Target, a ChrR-like cupin domain-containing protein from Pseudomonadota: MYTKTFHSNSIEWQPSGIDGVTFKTLDGDMTTGKSVVVYHFDAGSVVPAHSHTHSDELGYVLDGDFIEGGVAYHAGSVFAAPAGTVHGEHRTNTGCTVMFVLSDTLDFVTA

Starting binder, a 78-residue minibinder: GVERFEEIVEEAEKILEELKEKPSQKELKKLRDSLLLTQMQVMVNFIEKEGVPEEDVKKAREILDRMDKILAEVKKLQ

This is the structural model for those sequences.
Amino acid sequence: MYTKTFHSNSIEWQPSGIDGVTFKTLDGDMTTGKSVVVYHFDAGSVVPAHSHTHSDELGYVLDGDFIEGGVAYHAGSVFAAPAGTVHGEHRTNTGCTVMFVLSDTLDFVTA
Amino acid sequence: GVERFEEIVEEAEKILEELKEKPSQKELKKLRDSLLLTQMQVMVNFIEKEGVPEEDVKKAREILDRMDKILAEVKKLQ
């Protein structure tokens, strides 16, 4: 028996602090430990270059184009990086939705 | 705690005043990028996190407002 079942649309999008960038948590709690979160980026939004101190991350592009460091990742793309990896600016031309699997608390350190 | 973010905003306000006198596009971008990432951290740590004391949530929202004002000023200089 599954211990948790729901449609992801039942969870409301929450503000990230950057205009055009919202998220929701599917499992766990990114403020205290491991989690699965989904980010939505409006077309033309930008997240500055940064790193994460504690969390390894695996990203899975659900829809649209996720551009990082000048490289475009489209729906179906998967990428992973250990904690401490410096990410380039996140951009999108069409808007995109990306699921992240996080091993630990999420922070944002200036690159 | 929220006090660290108060210190960050105070320093950002000081840096902004210096940049009004001696503008630098490189330093304006650095300040902008730092504040955008700081806004994301404040949202996660104090606004989205459950169980945060109401006084800290209030301070966090004031910090977000101050950062928005700095970002608006940075945009005018870019």
């Amino acid at each position: 028996m599954y211990t948790k079942t729901f449609h992801s649309n039942s969870i409301e999008w929450q503000p990230s602090g950057i205009d055009g960038v919202t998220f929701k948590t599917l499992d766990g709690d990114m403020t205290t430990g491991k989690s699965v979160v989904v980010y939505h980026f409006d077309a033309g939004s930008v997240v500055p270059a940064h790193s994460h101190t504690h969390s390894d991350e695996l990203g899975y592009v659900l829809d649209g184009d996720f551009i990082e460091g000048g490289v475009a990742y489209h729906a179906g793309s998967v990428f992973a990086a250990p904690a401490g990896t410096v990410h380039g600016e996140h951009r999108t031309n069409t808007g995109c939705t990306v699921m992240f699997v996080l091993s630990d608390t999420l922070d944002f350190v200036t690159a | 705690g929220v006090e660290r973010f108060e210190e960050i905003v105070e320093e950002a306000e000081k840096i902004l005043e210096e940049l009004k006198e001696k503008p630098s596009q490189k330093e304006l971008k650095k300040l902008r990028d730092s504040l955008l990432l700081t806004q994301m951290q404040v949202m996660v740590n104090f606004i989205e996190k459950e169980g945060v004391p109401e006084e800290d949530v209030k301070k966090a929202r004031e910090i977000l407002d101050r950062m928005d004002k700095i970002l608006a000023e940075v945009k005018k200089l870019q």

The site is built mostly from target loops, including Q14 to I18, M30 and T31, P48 to H50, and the stretch around F108, with F23 contributed by a strand. The binder lays its second helix across them. At one end, binder K29 forms a salt bridge with target E89; at the other, the binder's following loop reaches target Q14, F23 and T31.

All structures and outcomes here are computed predictions for the interface, and none is measured. Each step edits the best design so far, the incumbent, and is compared with it.

## Step 1: M43Q

If you make M43Q in this binder, predicted binding drops sharply. M43, on helix 2, rests against target P15 and S16, and with glutamine the binder has no reliable placement. The two side chains are similar in length, so a polar amide is probably a poor partner for the proline ring. M43 stays.

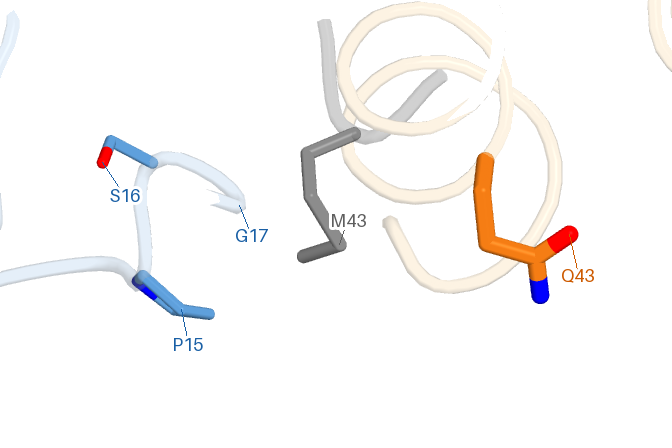
M43Q beside target P15, S16 and G17, with the old side chain gray, the new one orange and target residues blue. Here and below, any dashes link polar atoms that lie close in one sampled model; a bond that most other predictions lack is treated as absent in the text.

## Step 2: M40V

The M40V variant shows much poorer predicted binding and is dropped. M40 sits mid-interface, touching target S16, I18 and F108, so it bridges two loops. Valine is presumably too short to span them, though the modelled complex is too uncertain to show this.

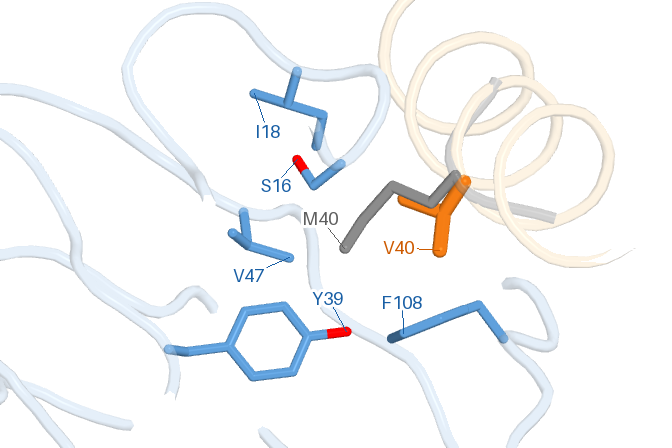
M40V laid onto the incumbent's pose, among target S16, I18, Y39, V47 and F108.

## Step 3: D33F

Honestly, the D33F mutant looks like a big step backward in the prediction. Binder D33 lies against target P48 and near the like charge of E89, so removing the acid might seem attractive. Yet the variant finds no convincing pose. This partly polar spot may not accept a bulky hydrophobe, and the aspartate remains.

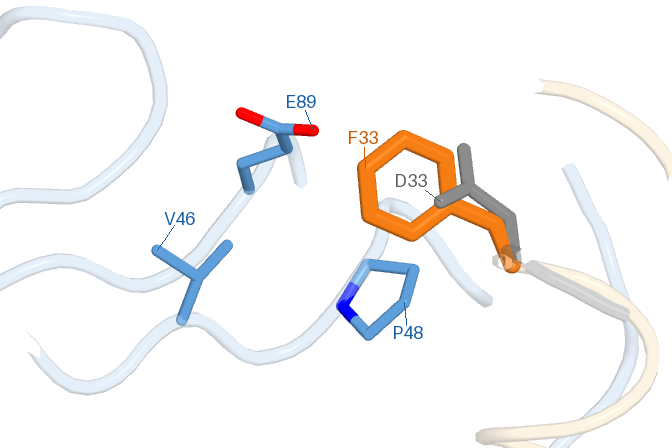
D33F overlaid on the incumbent's pose, near target V46, P48 and E89.

## Step 4: M40I

In models of the complex, the M40I variant binds far less favorably than the incumbent. Isoleucine roughly matches methionine in size and hydrophobicity, but no dependable arrangement replaces the contacts with target S16, I18 and F108. That points to shape, since a chain branched at the beta carbon has less reach and flexibility. M40 is kept.

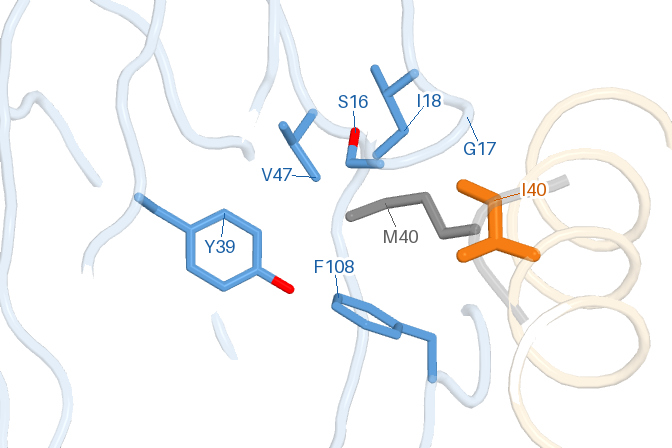
M40I among target S16, G17, I18, Y39, V47 and F108.

## Step 5: D33W and L37N

For predicted binding, D33W together with L37N is strongly detrimental, and neither is kept. Binder L37 nestles among target P48, H50, F108 and T110, while D33, a helical turn away, shares P48. The double variant cannot be placed with confidence. Asparagine may spoil a hydrophobic cluster and tryptophan may crowd the proline, but their effects cannot be separated.

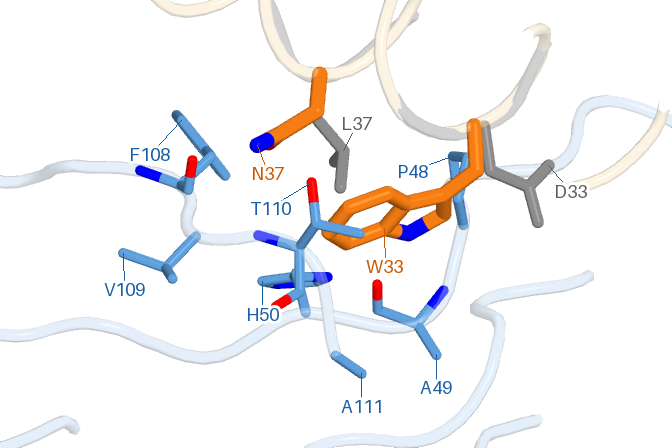
D33W and L37N on the incumbent's pose, with target P48 to H50 and F108 to A111.

## Step 6: Q39K

Make Q39K, and predicted binding goes up. Binder Q39 simply leans on target G17; lysine keeps that contact and adds a hydrogen bond to the glycine's backbone. Glycine leaves its main chain accessible to a long, flexible donor, and the new bond plausibly outweighs the loss of binder Q41's packing against target F108. This variant becomes the incumbent.

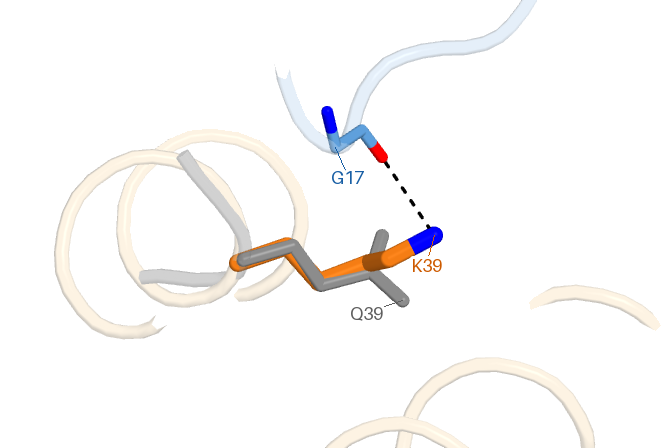
Q39K next to target G17.

## Step 7: L36I

The L36I variant shows far weaker binding in the model. Binder L36 fits against target I18 and P48, whereas its isomer leaves the docking unresolved. Moving the branch toward the backbone may disturb that fit, and beta branching also suits a helix less well. Leucine stays.

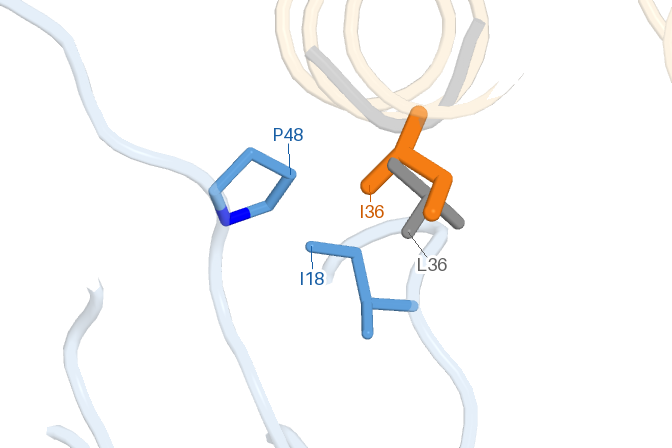
L36I with target I18 and P48.

## Step 8: D33M

Frankly, the D33M mutant looks like a large predicted setback and is discarded. Aspartate's contact with target P48 again gives way to an uncertain pose. Methionine is much more adaptable than phenylalanine, so ring bulk alone is an unlikely explanation. The position may prefer something short or polar, although the contacts do not say why.

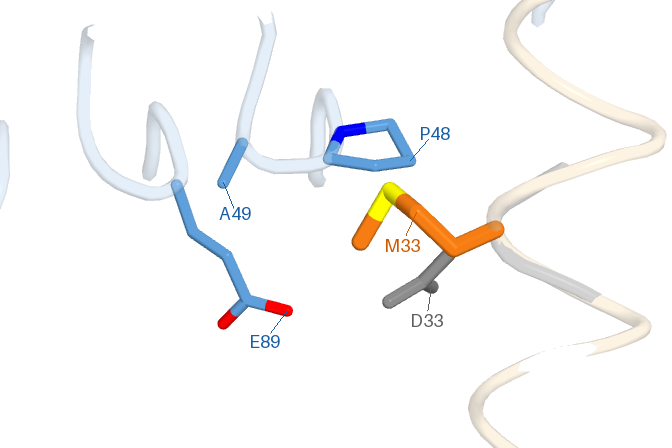
D33M superimposed on the incumbent's pose, near target P48, A49 and E89.

## Step 9: M43L

In the modelled complex, the M43L variant binds much less favorably than the incumbent. Leucine preserves the hydrophobic character facing target P15 and S16, yet gives no trustworthy pose. Taken with glutamine, this suggests that the position needs a chain that is both nonpolar and slender. M43 is retained.

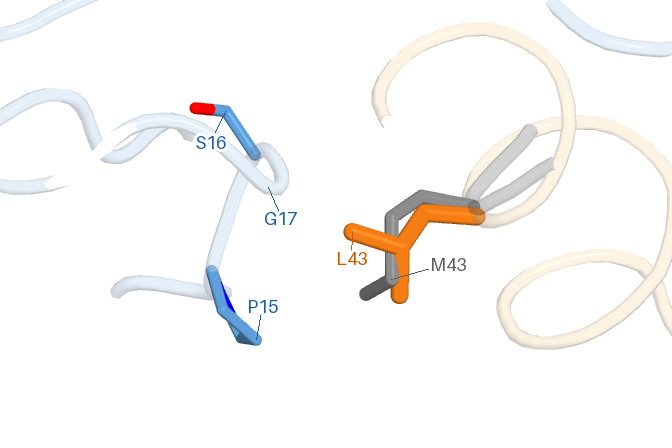
M43L beside target P15, S16 and G17.

## Step 10: M40V with K39 present

For computed binding, M40V on the current incumbent is severely detrimental. As before, the bridge from target S16 and I18 to F108 gives way to an ill-defined complex. The hydrogen bond from neighboring binder K39 apparently cannot compensate, and the edit is dropped.

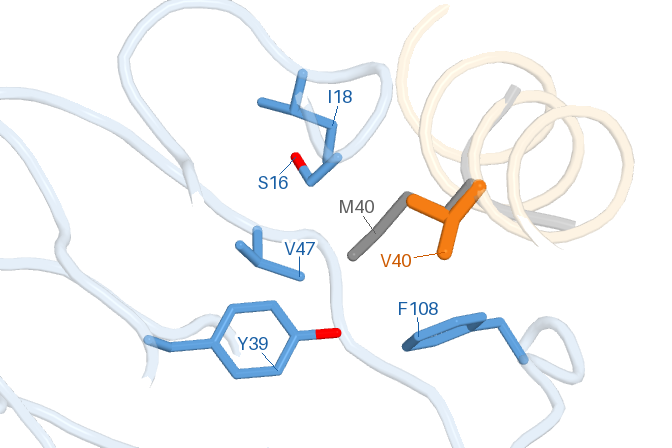
M40V placed on the incumbent's pose, with target S16, I18, Y39, V47 and F108.

## Step 11: V44M

If you make V44M, predicted binding rises a great deal. Late in helix 2, V44 only grazes target M30, T31, L106 and F108. Methionine packs properly against M30, L106 and F108, apparently filling a hydrophobic recess that valine can hardly reach.

The neighbors gain too: binder Q41 regains its packing on target F108, binder E48 meets target P15, and binder K49 forms a salt bridge with target D29. The incumbent now carries K39 and M44.

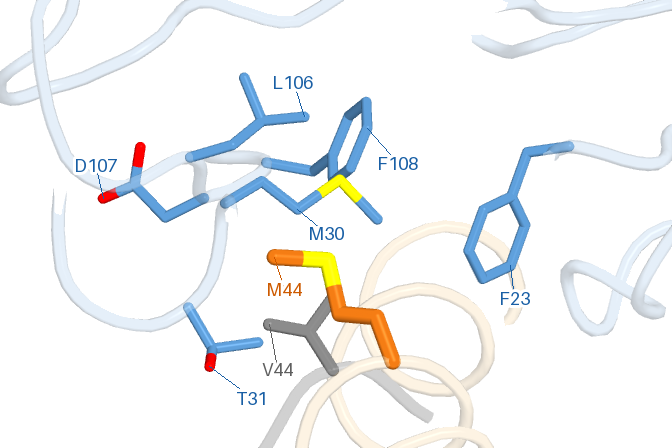
V44M among target F23, M30, T31, L106, D107 and F108.

## Step 12: E48R

The E48R variant shows poorer predicted binding. In the binder's loop, E48 lies against target Q14, P15 and F23. Arginine keeps all three and even adds a hydrogen bond to Q14. However, binder L37 and Q41 lose their packing on target F108, and binder M44 loses target L106. The local gain seems to cost more packing than it is worth, so E48 stays in the incumbent.

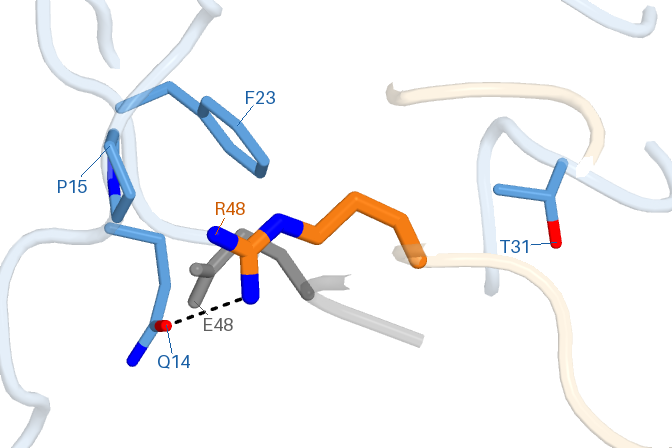
E48R near target Q14, P15, F23 and T31.

## Step 13: K39Q and M43K

The mutant combining K39Q and M43K honestly looks far worse in the model, and is set aside. Back as glutamine, binder residue 39 loses its hydrogen bond and only brushes target S16 and G17. Binder K43 contacts S16 and G17 but leaves target P15, consistent with that proline preferring a nonpolar partner. Binder M44 also loses target F108, and binder K49 its salt bridge. Undoing step 6 probably contributes, but the damage cannot be apportioned.

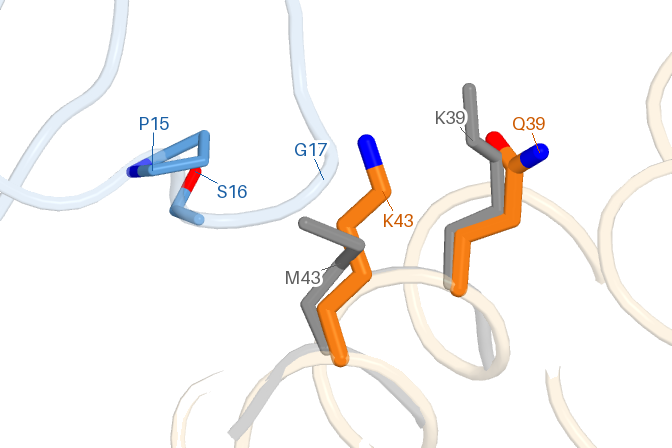
K39Q and M43K alongside target P15, S16 and G17.

## Step 14: M44W

Modelled with the target, the M44W variant binds far less favorably than the incumbent. Tryptophan retains target M30, L106 and F108 and adds T31, but binder Q41 stops packing on F108 and binder K49 loses its salt bridge to target D29. The rigid indole may overfill the recess that valine underfills, displacing its neighbors. M44 stays.

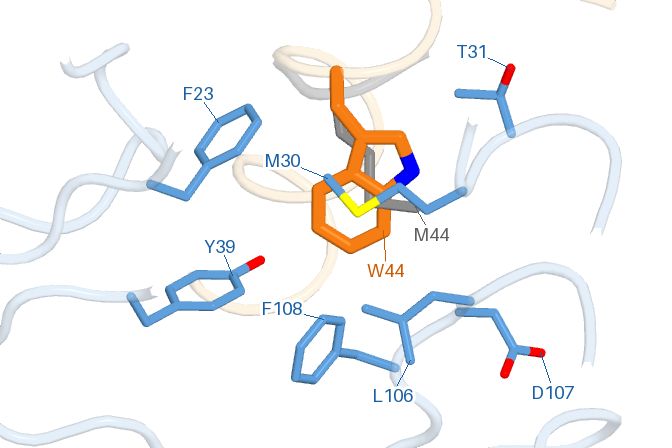
M44W surrounded by target F23, M30, T31, Y39 and L106 to F108.

## Step 15: M40F

For predicted binding, M40F is heavily detrimental and is not carried forward. The ring keeps target S16 and F108 but trades I18 for target Y39. Binder L36 loses I18 as well, binder Q41 loses its packing on F108, and binder M44 exchanges target L106 for F23. Together with valine and isoleucine, this suggests that position 40 needs reach without extra width.

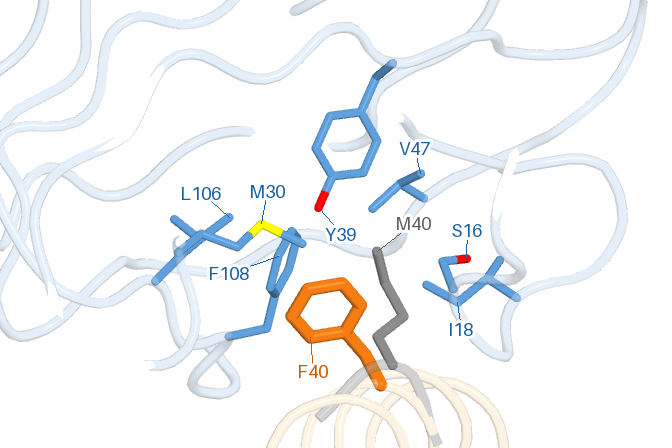
M40F among target S16, I18, M30, Y39, V47, L106 and F108.

## Step 16: L36P

Put L36P into this binder, and expected binding falls steeply. Leucine's packing on target I18 and P48 is replaced by no credible pose. Proline has less reach and lacks the backbone NH that a helix needs, so it probably harms both the contact and the helix. L36 remains.

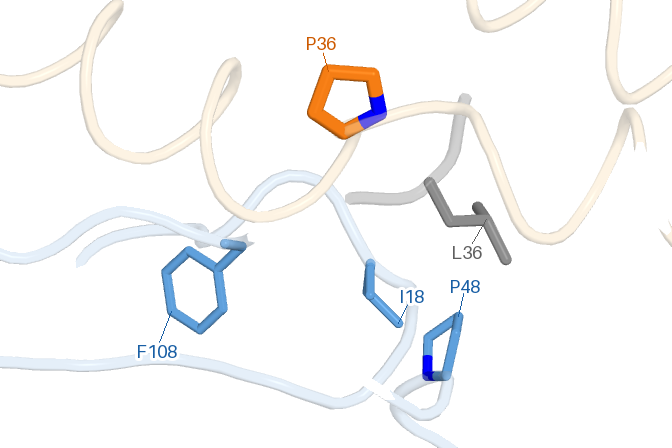
L36P laid over the incumbent's pose, near target I18, P48 and F108.

## Step 17: D33L and K49L

The variant with D33L and K49L shows much poorer computed binding, and both edits are dropped. Binder K49 pairs with target D29 and both packs on and hydrogen-bonds to T31; leucine can make neither polar interaction. Binder D33, against target P48, again becomes a hydrophobe. With the complex poorly determined, either edit or both could be responsible.

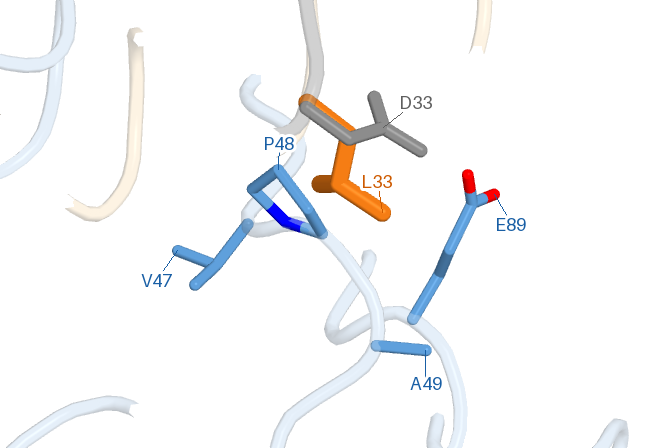
D33L on the incumbent's pose, beside target V47, P48, A49 and E89.

## Step 18: Q41N and E48T

Honestly, the mutant with Q41N and E48T looks like an improvement in the prediction. Binder N41 keeps glutamine's packing and backbone hydrogen bond with target F108, while giving up the contact with D107. Binder T48 touches target Q14, P15 and F23, just as glutamate does. Shorter side chains may cost less to immobilize, but the contacts do not explain the gain, and neither edit can claim it alone. Both are kept.

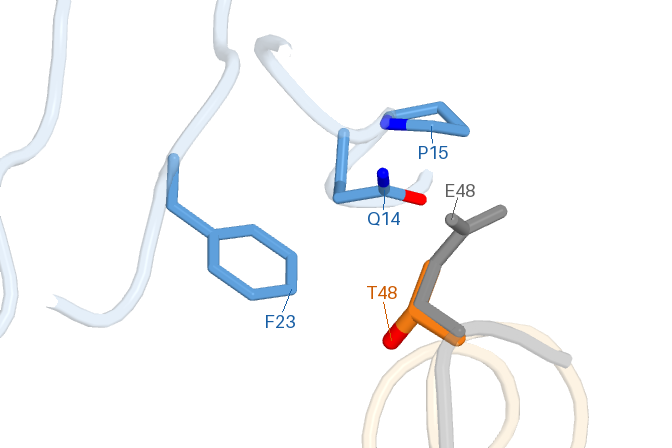
E48T with target Q14, P15 and F23.

## What this target wants

The best design overall carries Q39K, Q41N, V44M and E48T. It ranks far above the start in predicted binding, and its interface is modelled with confidence.

Final binder: GVERFEEIVEEAEKILEELKEKPSQKELKKLRDSLLLTKMNVMMNFITKEGVPEEDVKKAREILDRMDKILAEVKKLQ

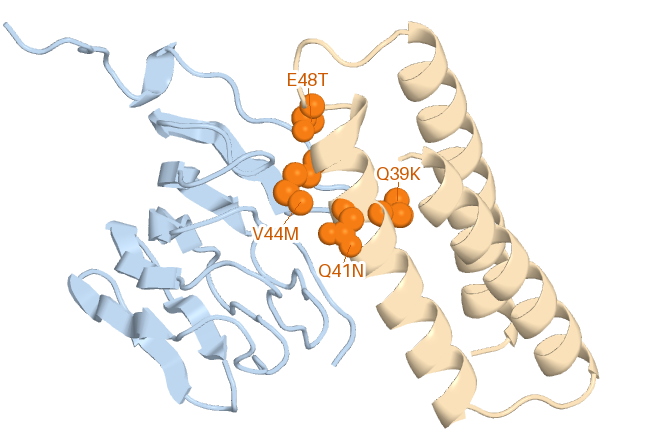
The whole final complex, with the target pale blue, the binder pale orange and side chains that differ from the start as orange spheres.

The predictions favor a helix with three flexible, unbranched hydrophobes: binder M40 between target S16, I18 and F108, M43 on target P15 and S16, and M44 against target M30, L106 and F108. Binder L36 and L37 extend that surface around target P48, although L37 is only ever changed in a pair.

Around this core, they favor polar groups that meet the target's backbone, with binder K39 at G17 and a short amide, N41, at F108, the latter in combination with a compact T48. Binder K29 and K49 pair with target E89 and D29 at either end, though neither is tested alone. Binder D33 fares better than every hydrophobe tried there, despite the nearby like charge.

The models disfavor branched or aromatic residues at binder position 40, polar or branched ones at 43, isoleucine or proline at 36, tryptophan at 44 and arginine at 48. Above all, they argue against gaining a local contact at the expense of the packing around target F108.